# An antibody at the helices and strands of a plasmid stabilization protein

A helical glutamate, set between a leucine and a histidine, is the landmark of this site on a plasmid stabilization protein from Verrucomicrobiae. The binder is an antibody Fv. All structures and outcomes here reflect a model's predictions, and none is a laboratory measurement.

Target, possibly one domain of the protein: MLDFQFHPEADREADHEFDYLRIHGGDIVASRFLDALEHAIHSCRSHPLLYRMFDKNIRRVILHKPFGEYYLPFVVLDKTIYILAVAHAKRKPFYWRDRLGDTKSL

Starting Fv: VH: EVQLQESGPSLVKPSQTLSLTCSVTGDSSALVIYNWIRKFPGNKLEYMGYIDFAGDTEYNPSLKSRISITRDTSKNQYYLQLNSVTTEDTATYYCARSKTSTNTLYWGQGTTLTVSS VL: DVLMTQTPLSLPVSLGDQASISCRSSQSVLLLPGLTFLEWYLQKPGQSPKLLIYKASNRASGVPDRFSGSGSGTDFTLKISRVEAEDLGVYYCFQGLHFPFTFGAGTKLELK

Predicted starting complex, target first:
Amino acid sequence: MLDFQFHPEADREADHEFDYLRIHGGDIVASRFLDALEHAIHSCRSHPLLYRMFDKNIRRVILHKPFGEYYLPFVVLDKTIYILAVAHAKRKPFYWRDRLGDTKSL
Amino acid sequence: EVQLQESGPSLVKPSQTLSLTCSVTGDSSALVIYNWIRKFPGNKLEYMGYIDFAGDTEYNPSLKSRISITRDTSKNQYYLQLNSVTTEDTATYYCARSKTSTNTLYWGQGTTLTVSS
Amino acid sequence: DVLMTQTPLSLPVSLGDQASISCRSSQSVLLLPGLTFLEWYLQKPGQSPKLLIYKASNRASGVPDRFSGSGSGTDFTLKISRVEAEDLGVYYCFQGLHFPFTFGAGTKLELK
Repeated sequence: MLDFQFHPEADREADHEFDYLRIHGGDIVASRFLDALEHAIHSCRSHPLLYRMFDKNIRRVILHKPFGEYYLPFVVLDKTIYILAVAHAKRKPFYWRDRLGDTKSL
Repeated sequence: EVQLQESGPSLVKPSQTLSLTCSVTGDSSALVIYNWIRKFPGNKLEYMGYIDFAGDTEYNPSLKSRISITRDTSKNQYYLQLNSVTTEDTATYYCARSKTSTNTLYWGQGTTLTVSS
Repeated sequence: DVLMTQTPLSLPVSLGDQASISCRSSQSVLLLPGLTFLEWYLQKPGQSPKLLIYKASNRASGVPDRFSGSGSGTDFTLKISRVEAEDLGVYYCFQGLHFPFTFGAGTKLELK
């Protein structure tokens, strides 16, 4: 199972969404979001090749129901999964793409 | 502000199980990891393992058969259990908070545990 | 495991001296350009360790500018431009990329 790391902006996005869900949906909904997030991370770490590349070398995993509008774009870097965002599908497509920096280094 | 306080016995006999508690106040972040680290006499640090925001754990292979990290989220407490201790487990034990994005450690106050007959 | 080799293990200084501490990792701790999982901690007597430097060269909040970190890949240096009495203690480098995470053996900064 690979190691994993979050981009700092992905970390902020998770915090923001957790707070939103806790305020508007309550503690149980917010806790279930964290469980869905961990399940998605565990799946990427265990079976990264199951997720097709959908933008160059960037793959994605979609959170399970009822959080299916959330996805994690990620890359595989040696022995580490690097998660670029905790993204909502209604946000501008590929808004997180620049988080890898120079695309030539990938 | 996040605060971490370790607690537990200061003395344990060889072959017993060490049990420590990390009590956390003020934490509001979603992707938080709680880590356990120990400092031996002579100042050597050893990273022991972590429990993540969803309760998954990873342990240093040097301790894997003896270590258990658990939590009670309703109490915001994190627990370290180390089985079959010897005098070589005498150390100051720290819990530490990190984020998944950096693994940068914010340390508790530490608690010293002596293993002696 | 990634071995973190820290030198020197003991560094006696006079107040006002420049101090330099080396840390070498047995594997690269660079994940991406600009993203190095190398940190420096200071543990003062009777206190818990506190972050000084993250990402090899960034000072943590409240850390004086007399502290600087440098290096890349596997070779890292912490410098103190003018040692003050509050700087005494044990300095540790730490890698947070490759599990299990590992520390250097420590450098005790102490008065001559």

Numbering runs sequentially along each chain and follows no antibody scheme. Each mutant is built on, and compared with, the incumbent, the best design so far.

## CDR-H2 and the Glu38 helix

Heavy-chain A54T comes out far behind in the prediction, so the starting design remains the incumbent. Ala54 rests against target Glu38, whereas the threonine mutant cannot be placed with confidence. A branched side chain may be too bulky here, though there are no reliable contacts to confirm it.

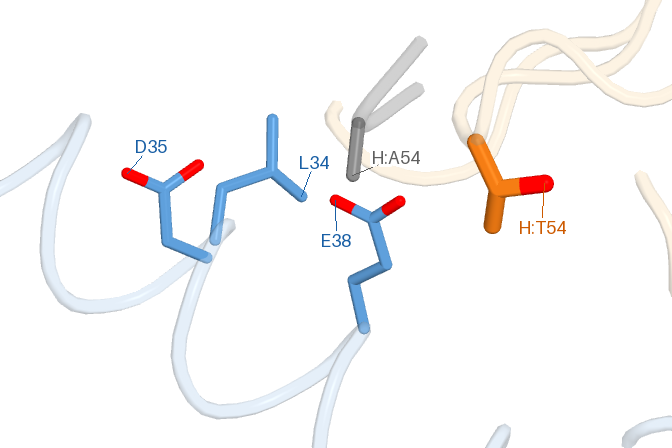
Heavy-chain A54T beside target Leu34, Asp35 and Glu38, with the old side chain gray, the new one orange and target residues blue. These views use one predicted model apiece and draw its polar contacts as dashes; the description keeps to bonds found in a majority of the models.

With heavy-chain F53S/A54S, computed binding goes down sharply, and the pair is dropped. Phe53 lies across target Leu34, Leu37, Glu38 and Ile41, a largely hydrophobic patch that a small polar serine could hardly cover. That is a plausible cause, but Ala54 changes too, and the mutant's pose is again uncertain.

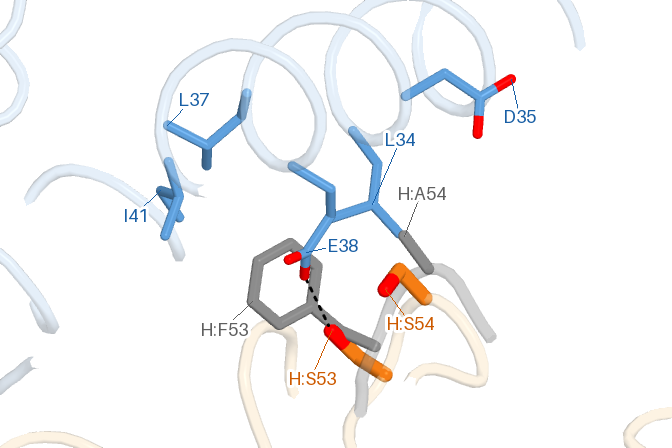
Heavy-chain F53S/A54S with target Leu34, Asp35, Leu37, Glu38 and Ile41.

Heavy-chain D52T with light-chain H98Y greatly improves predicted binding and becomes the incumbent. Asp52 holds a negative charge near target Glu38; neutral Thr52 hydrogen-bonds to it instead. In CDR-L3, His98 only grazes target Asp3, while Tyr98 hydrogen-bonds to target Asp78 and leans on Lys79. Both substitutions make chemical sense, and their contributions cannot be separated.

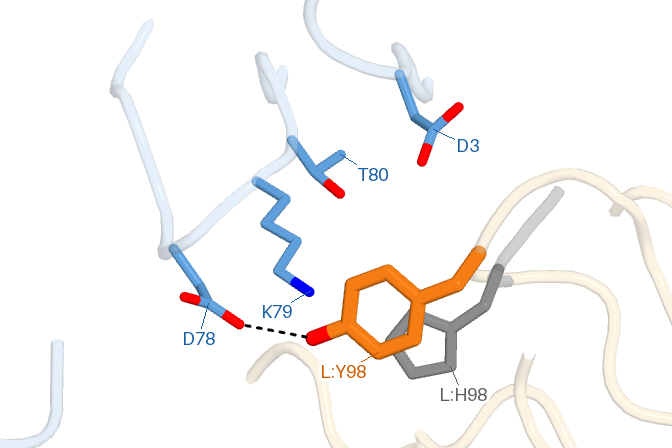
Light-chain H98Y with target Asp3, Asp78, Lys79 and Thr80.

For heavy-chain D56Y, computed binding goes up by a wide margin, and the substitution is carried forward. Asp56 is another carboxylate close to target Glu38. Tyrosine removes that charge and spreads its ring over target Glu38, His39 and His42, while the heavy-chain Ala54 backbone gains a hydrogen bond to Glu38. Relief of repulsion and broader packing probably both help.

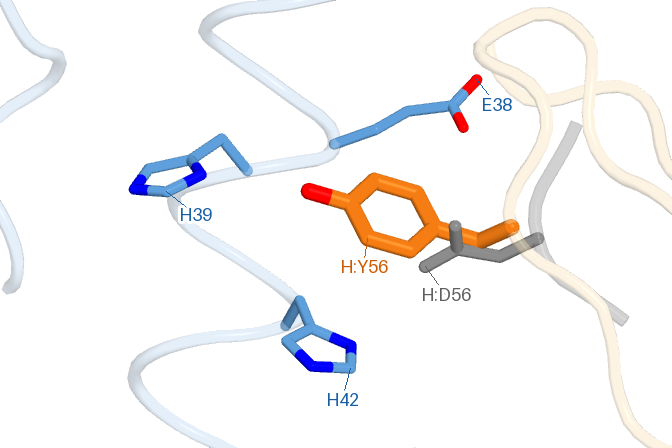
Heavy-chain D56Y with target Glu38, His39 and His42.

## The target's strands and Arg45

Light-chain L97N leaves predicted binding essentially unchanged and is not adopted. Leu97 sits against target Gln5, whereas asparagine merely brushes target Asp3 and Thr80. Some heavy-chain contacts are gained and others lost, so the leucine's packing appears dispensable.

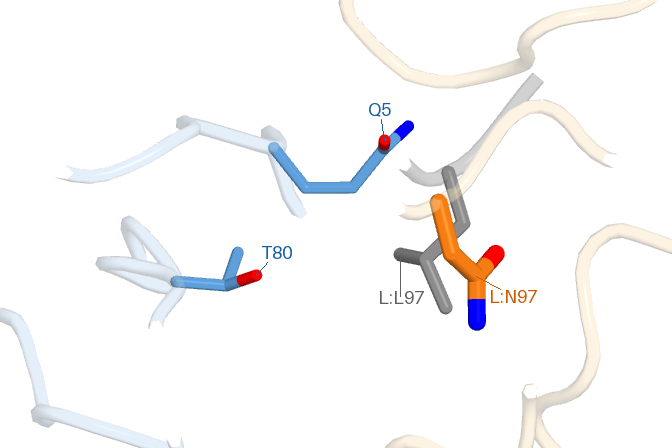
Light-chain L97N with target Gln5 and Thr80.

Heavy-chain Y50R/E58D comes out ahead in the prediction and takes over as incumbent. Tyr50 hydrogen-bonds to target Arg45; Arg50 instead forms a salt bridge with target Asp3, although it brings a positive charge near Arg45. Asp58 preserves the salt bridge that Glu58 makes with Arg45 and may help offset that repulsion. Farther away, heavy-chain Ser29 and the Leu31 backbone gain hydrogen bonds to target Asp15. The credit belongs to the pair.

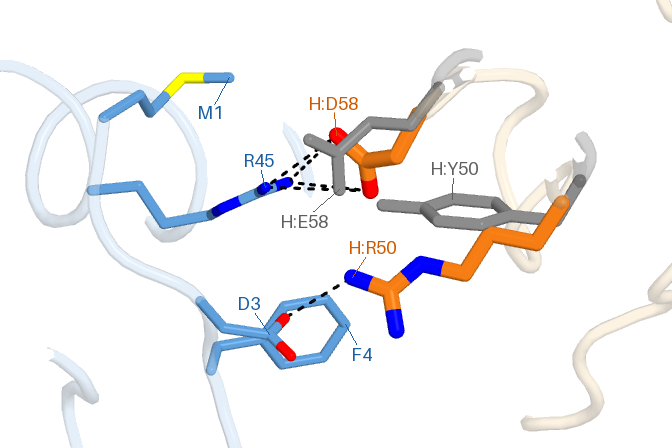
Heavy-chain Y50R/E58D with target Met1, Asp3, Phe4 and Arg45.

Predicted binding is greatly reduced by heavy-chain S29T/D58P, which is set aside. Thr29 loses the serine's hydrogen bond to target Asp15, and Pro58 has no lasting contact in place of the salt bridge to target Arg45. Heavy-chain Arg50 also parts from target Asp3, and the Ala30 backbone from Asp15. Proline removes a charge and constrains the backbone, so it may unsettle its neighbors, but either substitution could contribute.

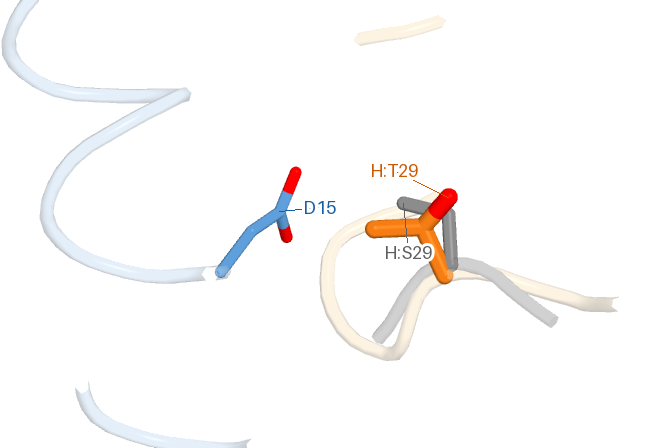
Heavy-chain S29T beside target Asp15.

Under heavy-chain F53W/D58N, computed binding goes down steeply, and the incumbent stays. Trp53 reaches target Phe4 and hydrogen-bonds to the Leu34 backbone, but gives up the phenylalanine's contact with Leu37. Neutral Asn58 scarcely reaches target Arg45. Both mutants lacking an acid at heavy-chain position 58 fare badly, which suggests that the salt bridge matters, although each carries another substitution.

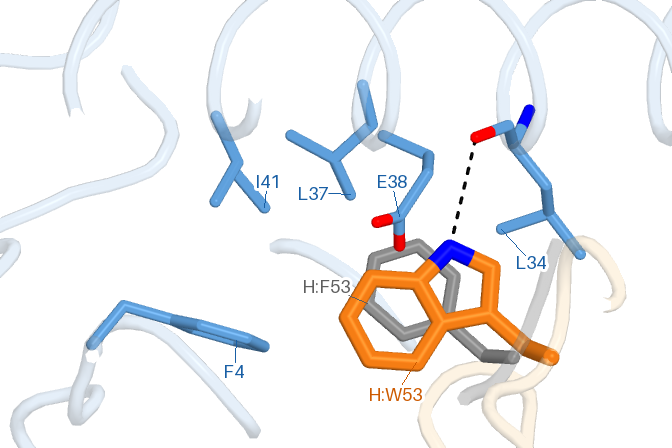
Heavy-chain F53W with target Phe4, Leu34, Leu37, Glu38 and Ile41.

## CDR-H3 and the turn of CDR-H2

Heavy-chain Y56F/S101A comes out behind in the prediction and is not kept. Phe56 retains the tyrosine's packing on target Glu38 and His42 and adds His39. Ser101 nestles against target Phe6, Pro8 and Asp11, with a backbone hydrogen bond to Asp11, but Ala101 keeps only Pro8. Alanine has the same backbone, so the serine hydroxyl may help position the loop. The contacts point toward position 101 without clearing position 56.

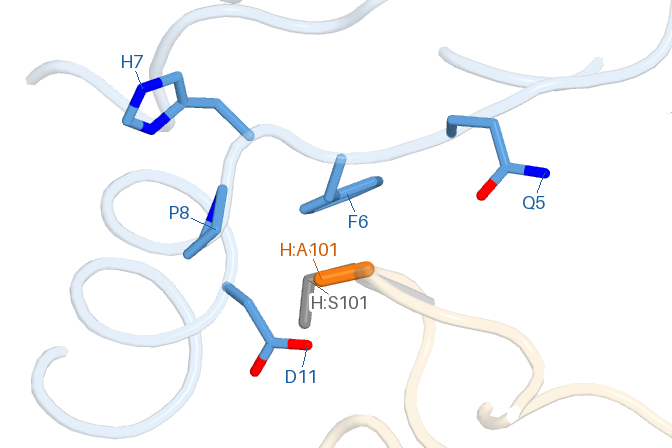
Heavy-chain S101A with target Gln5, Phe6, His7, Pro8 and Asp11.

After heavy-chain G55A, predicted binding is about the same, and the incumbent keeps its glycine. Either residue only skims target Glu38, so the added methyl group seems to have little to gain or disturb.

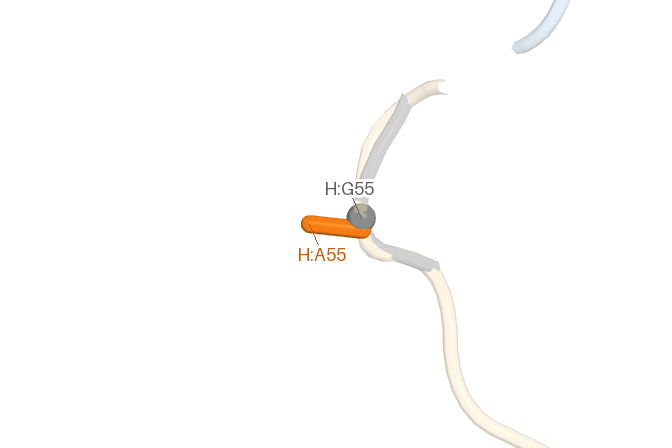
Heavy-chain G55A, with no target residue near enough to be drawn.

Heavy-chain S101G with light-chain Y98M sends computed binding far down and is discarded. Gly101 trades the serine's packing and hydrogen bond for glancing contact with target Gln5, Phe6 and Asp11. Met98 still lies on target Lys79 but has no hydroxyl for Asp78. The backbones of heavy-chain Ala30 and Leu31 also release target Asp15. The loss may therefore be spread over several loops.

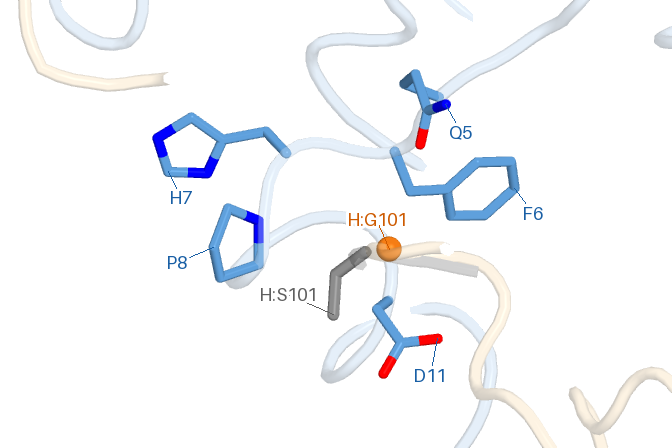
Heavy-chain S101G with target Gln5, Phe6, His7, Pro8 and Asp11.

## CDR-H1 and CDR-H2 along the helices

With heavy-chain A30V/A54I, predicted binding is much reduced, and both alanines stay. Val30 keeps contact with target Phe18 but loses Leu34 and the backbone hydrogen bond to Asp15. Ile54 touches more of the target, reaching Leu34 and Asp35, yet loses its backbone bond to Glu38. Larger side chains may hold these backbones away from the acids, a reading consistent with the A54T result.

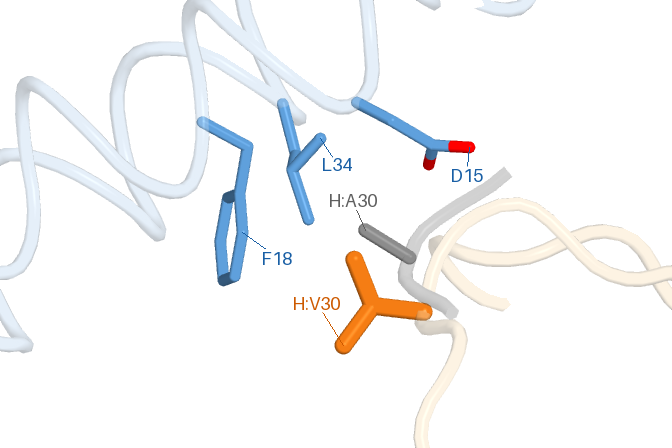
Heavy-chain A30V with target Asp15, Phe18 and Leu34.

Heavy-chain T52Y with light-chain Q27L comes out behind in the prediction and is not carried forward. Tyr52 still meets target Phe4, but exchanges the threonine's hydrogen bond to Glu38 for packing there and a bond to Arg45. Light-chain position 27 has no consistent target contact as either residue. Compact threonine may fit better, but the heavy-chain Gly55 and Tyr56 backbones gain bonds to Glu38, so the contacts do not fully explain the decline.

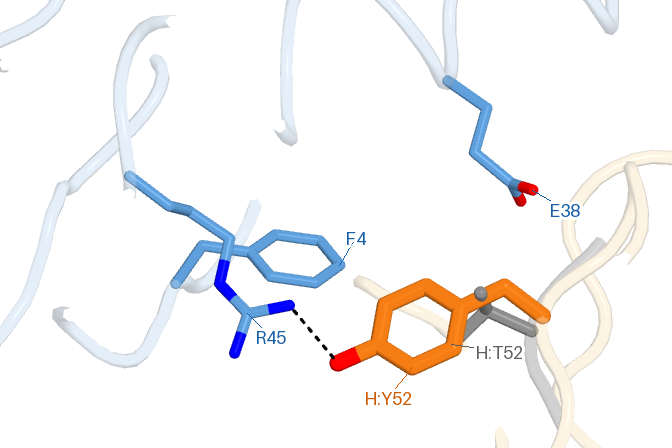
Heavy-chain T52Y with target Phe4, Glu38 and Arg45.

Computed binding goes down markedly for heavy-chain A30L/I33W, leaving the incumbent in place. Leu30 keeps the alanine's packing on target Phe18 and Leu34 but, like valine, loses the backbone bond to Asp15. Trp33 presses on target Phe4, which isoleucine hardly reaches. Meanwhile heavy-chain Thr52 leaves Phe4, Phe53 leaves target Ile41, and Thr100 loses its main-chain bond with target Phe6. The added bulk seems to displace existing contacts.

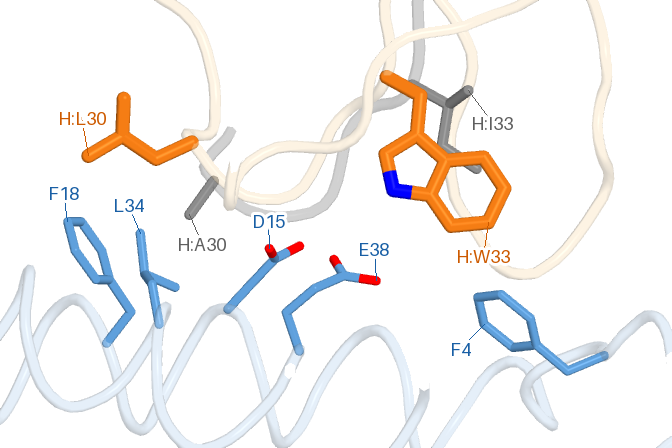
Heavy-chain A30L/I33W with target Phe4, Asp15, Phe18, Leu34 and Glu38.

Heavy-chain S29Q comes out level in the prediction, so serine is retained. Glutamine gives up the hydrogen bond to target Asp15 and makes only faint contact. That bond thus appears expendable, which indirectly points to proline as the larger problem in S29T/D58P.

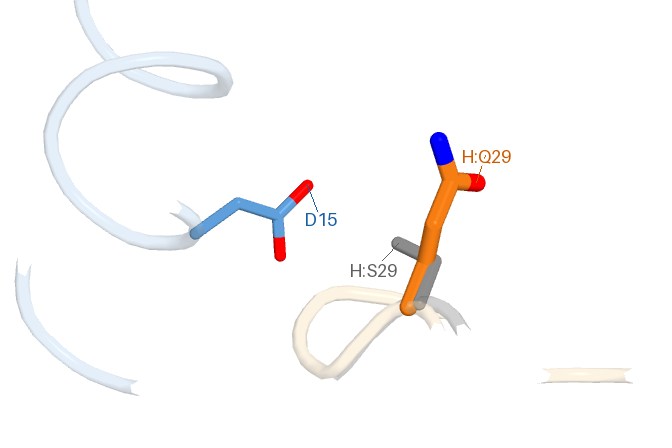
Heavy-chain S29Q beside target Asp15.

## What the target asks of a binder

The best design overall carries heavy-chain Y50R/D52T/D56Y/E58D and light-chain H98Y. Its predicted binding is far better than that of the start, and its interface is modelled with confidence.

Final Fv: VH: EVQLQESGPSLVKPSQTLSLTCSVTGDSSALVIYNWIRKFPGNKLEYMGRITFAGYTDYNPSLKSRISITRDTSKNQYYLQLNSVTTEDTATYYCARSKTSTNTLYWGQGTTLTVSS VL: DVLMTQTPLSLPVSLGDQASISCRSSQSVLLLPGLTFLEWYLQKPGQSPKLLIYKASNRASGVPDRFSGSGSGTDFTLKISRVEAEDLGVYYCFQGLYFPFTFGAGTKLELK

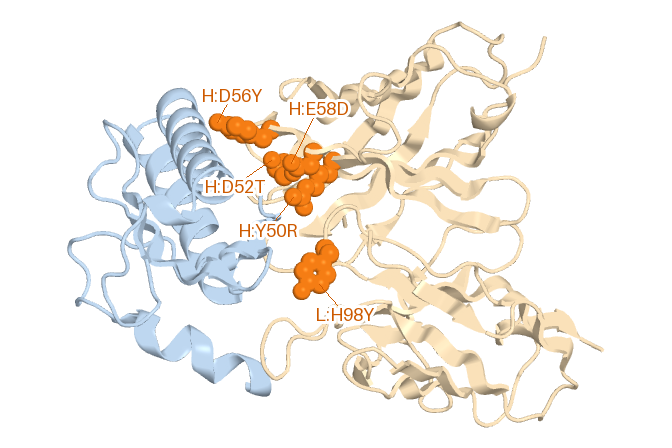
The final complex, with the target pale blue, the binder pale orange and side chains that differ from the start as orange spheres.

Around target Glu38, the predictions favor neutral heavy-chain partners: a compact hydrogen-bonding threonine at 52, phenylalanine at 53 for the hydrophobic patch, alanine at 54 and tyrosine at 56. Charges are favored where they find opposites, with heavy-chain Arg50 facing target Asp3 and an acid at 58 facing target Arg45.

Near target Asp15 and Asp11, the predictions favor small heavy-chain residues, Ala30 and Ser101, whose backbones can hydrogen-bond to those acids. Light-chain Tyr98 suits target Asp78 and Lys79. Light-chain Leu31, Leu32 and Leu35 cover target Tyr82, though no mutant tests them. Heavy-chain positions 29 and 55 and light-chain position 97 each tolerate the single substitution tried.

The predictions argue against acids beside target Glu38, extra bulk at heavy-chain positions 30, 33 and 54, and losing the acid at heavy-chain position 58. Much of this evidence comes from paired substitutions, so advice on individual positions remains an inference.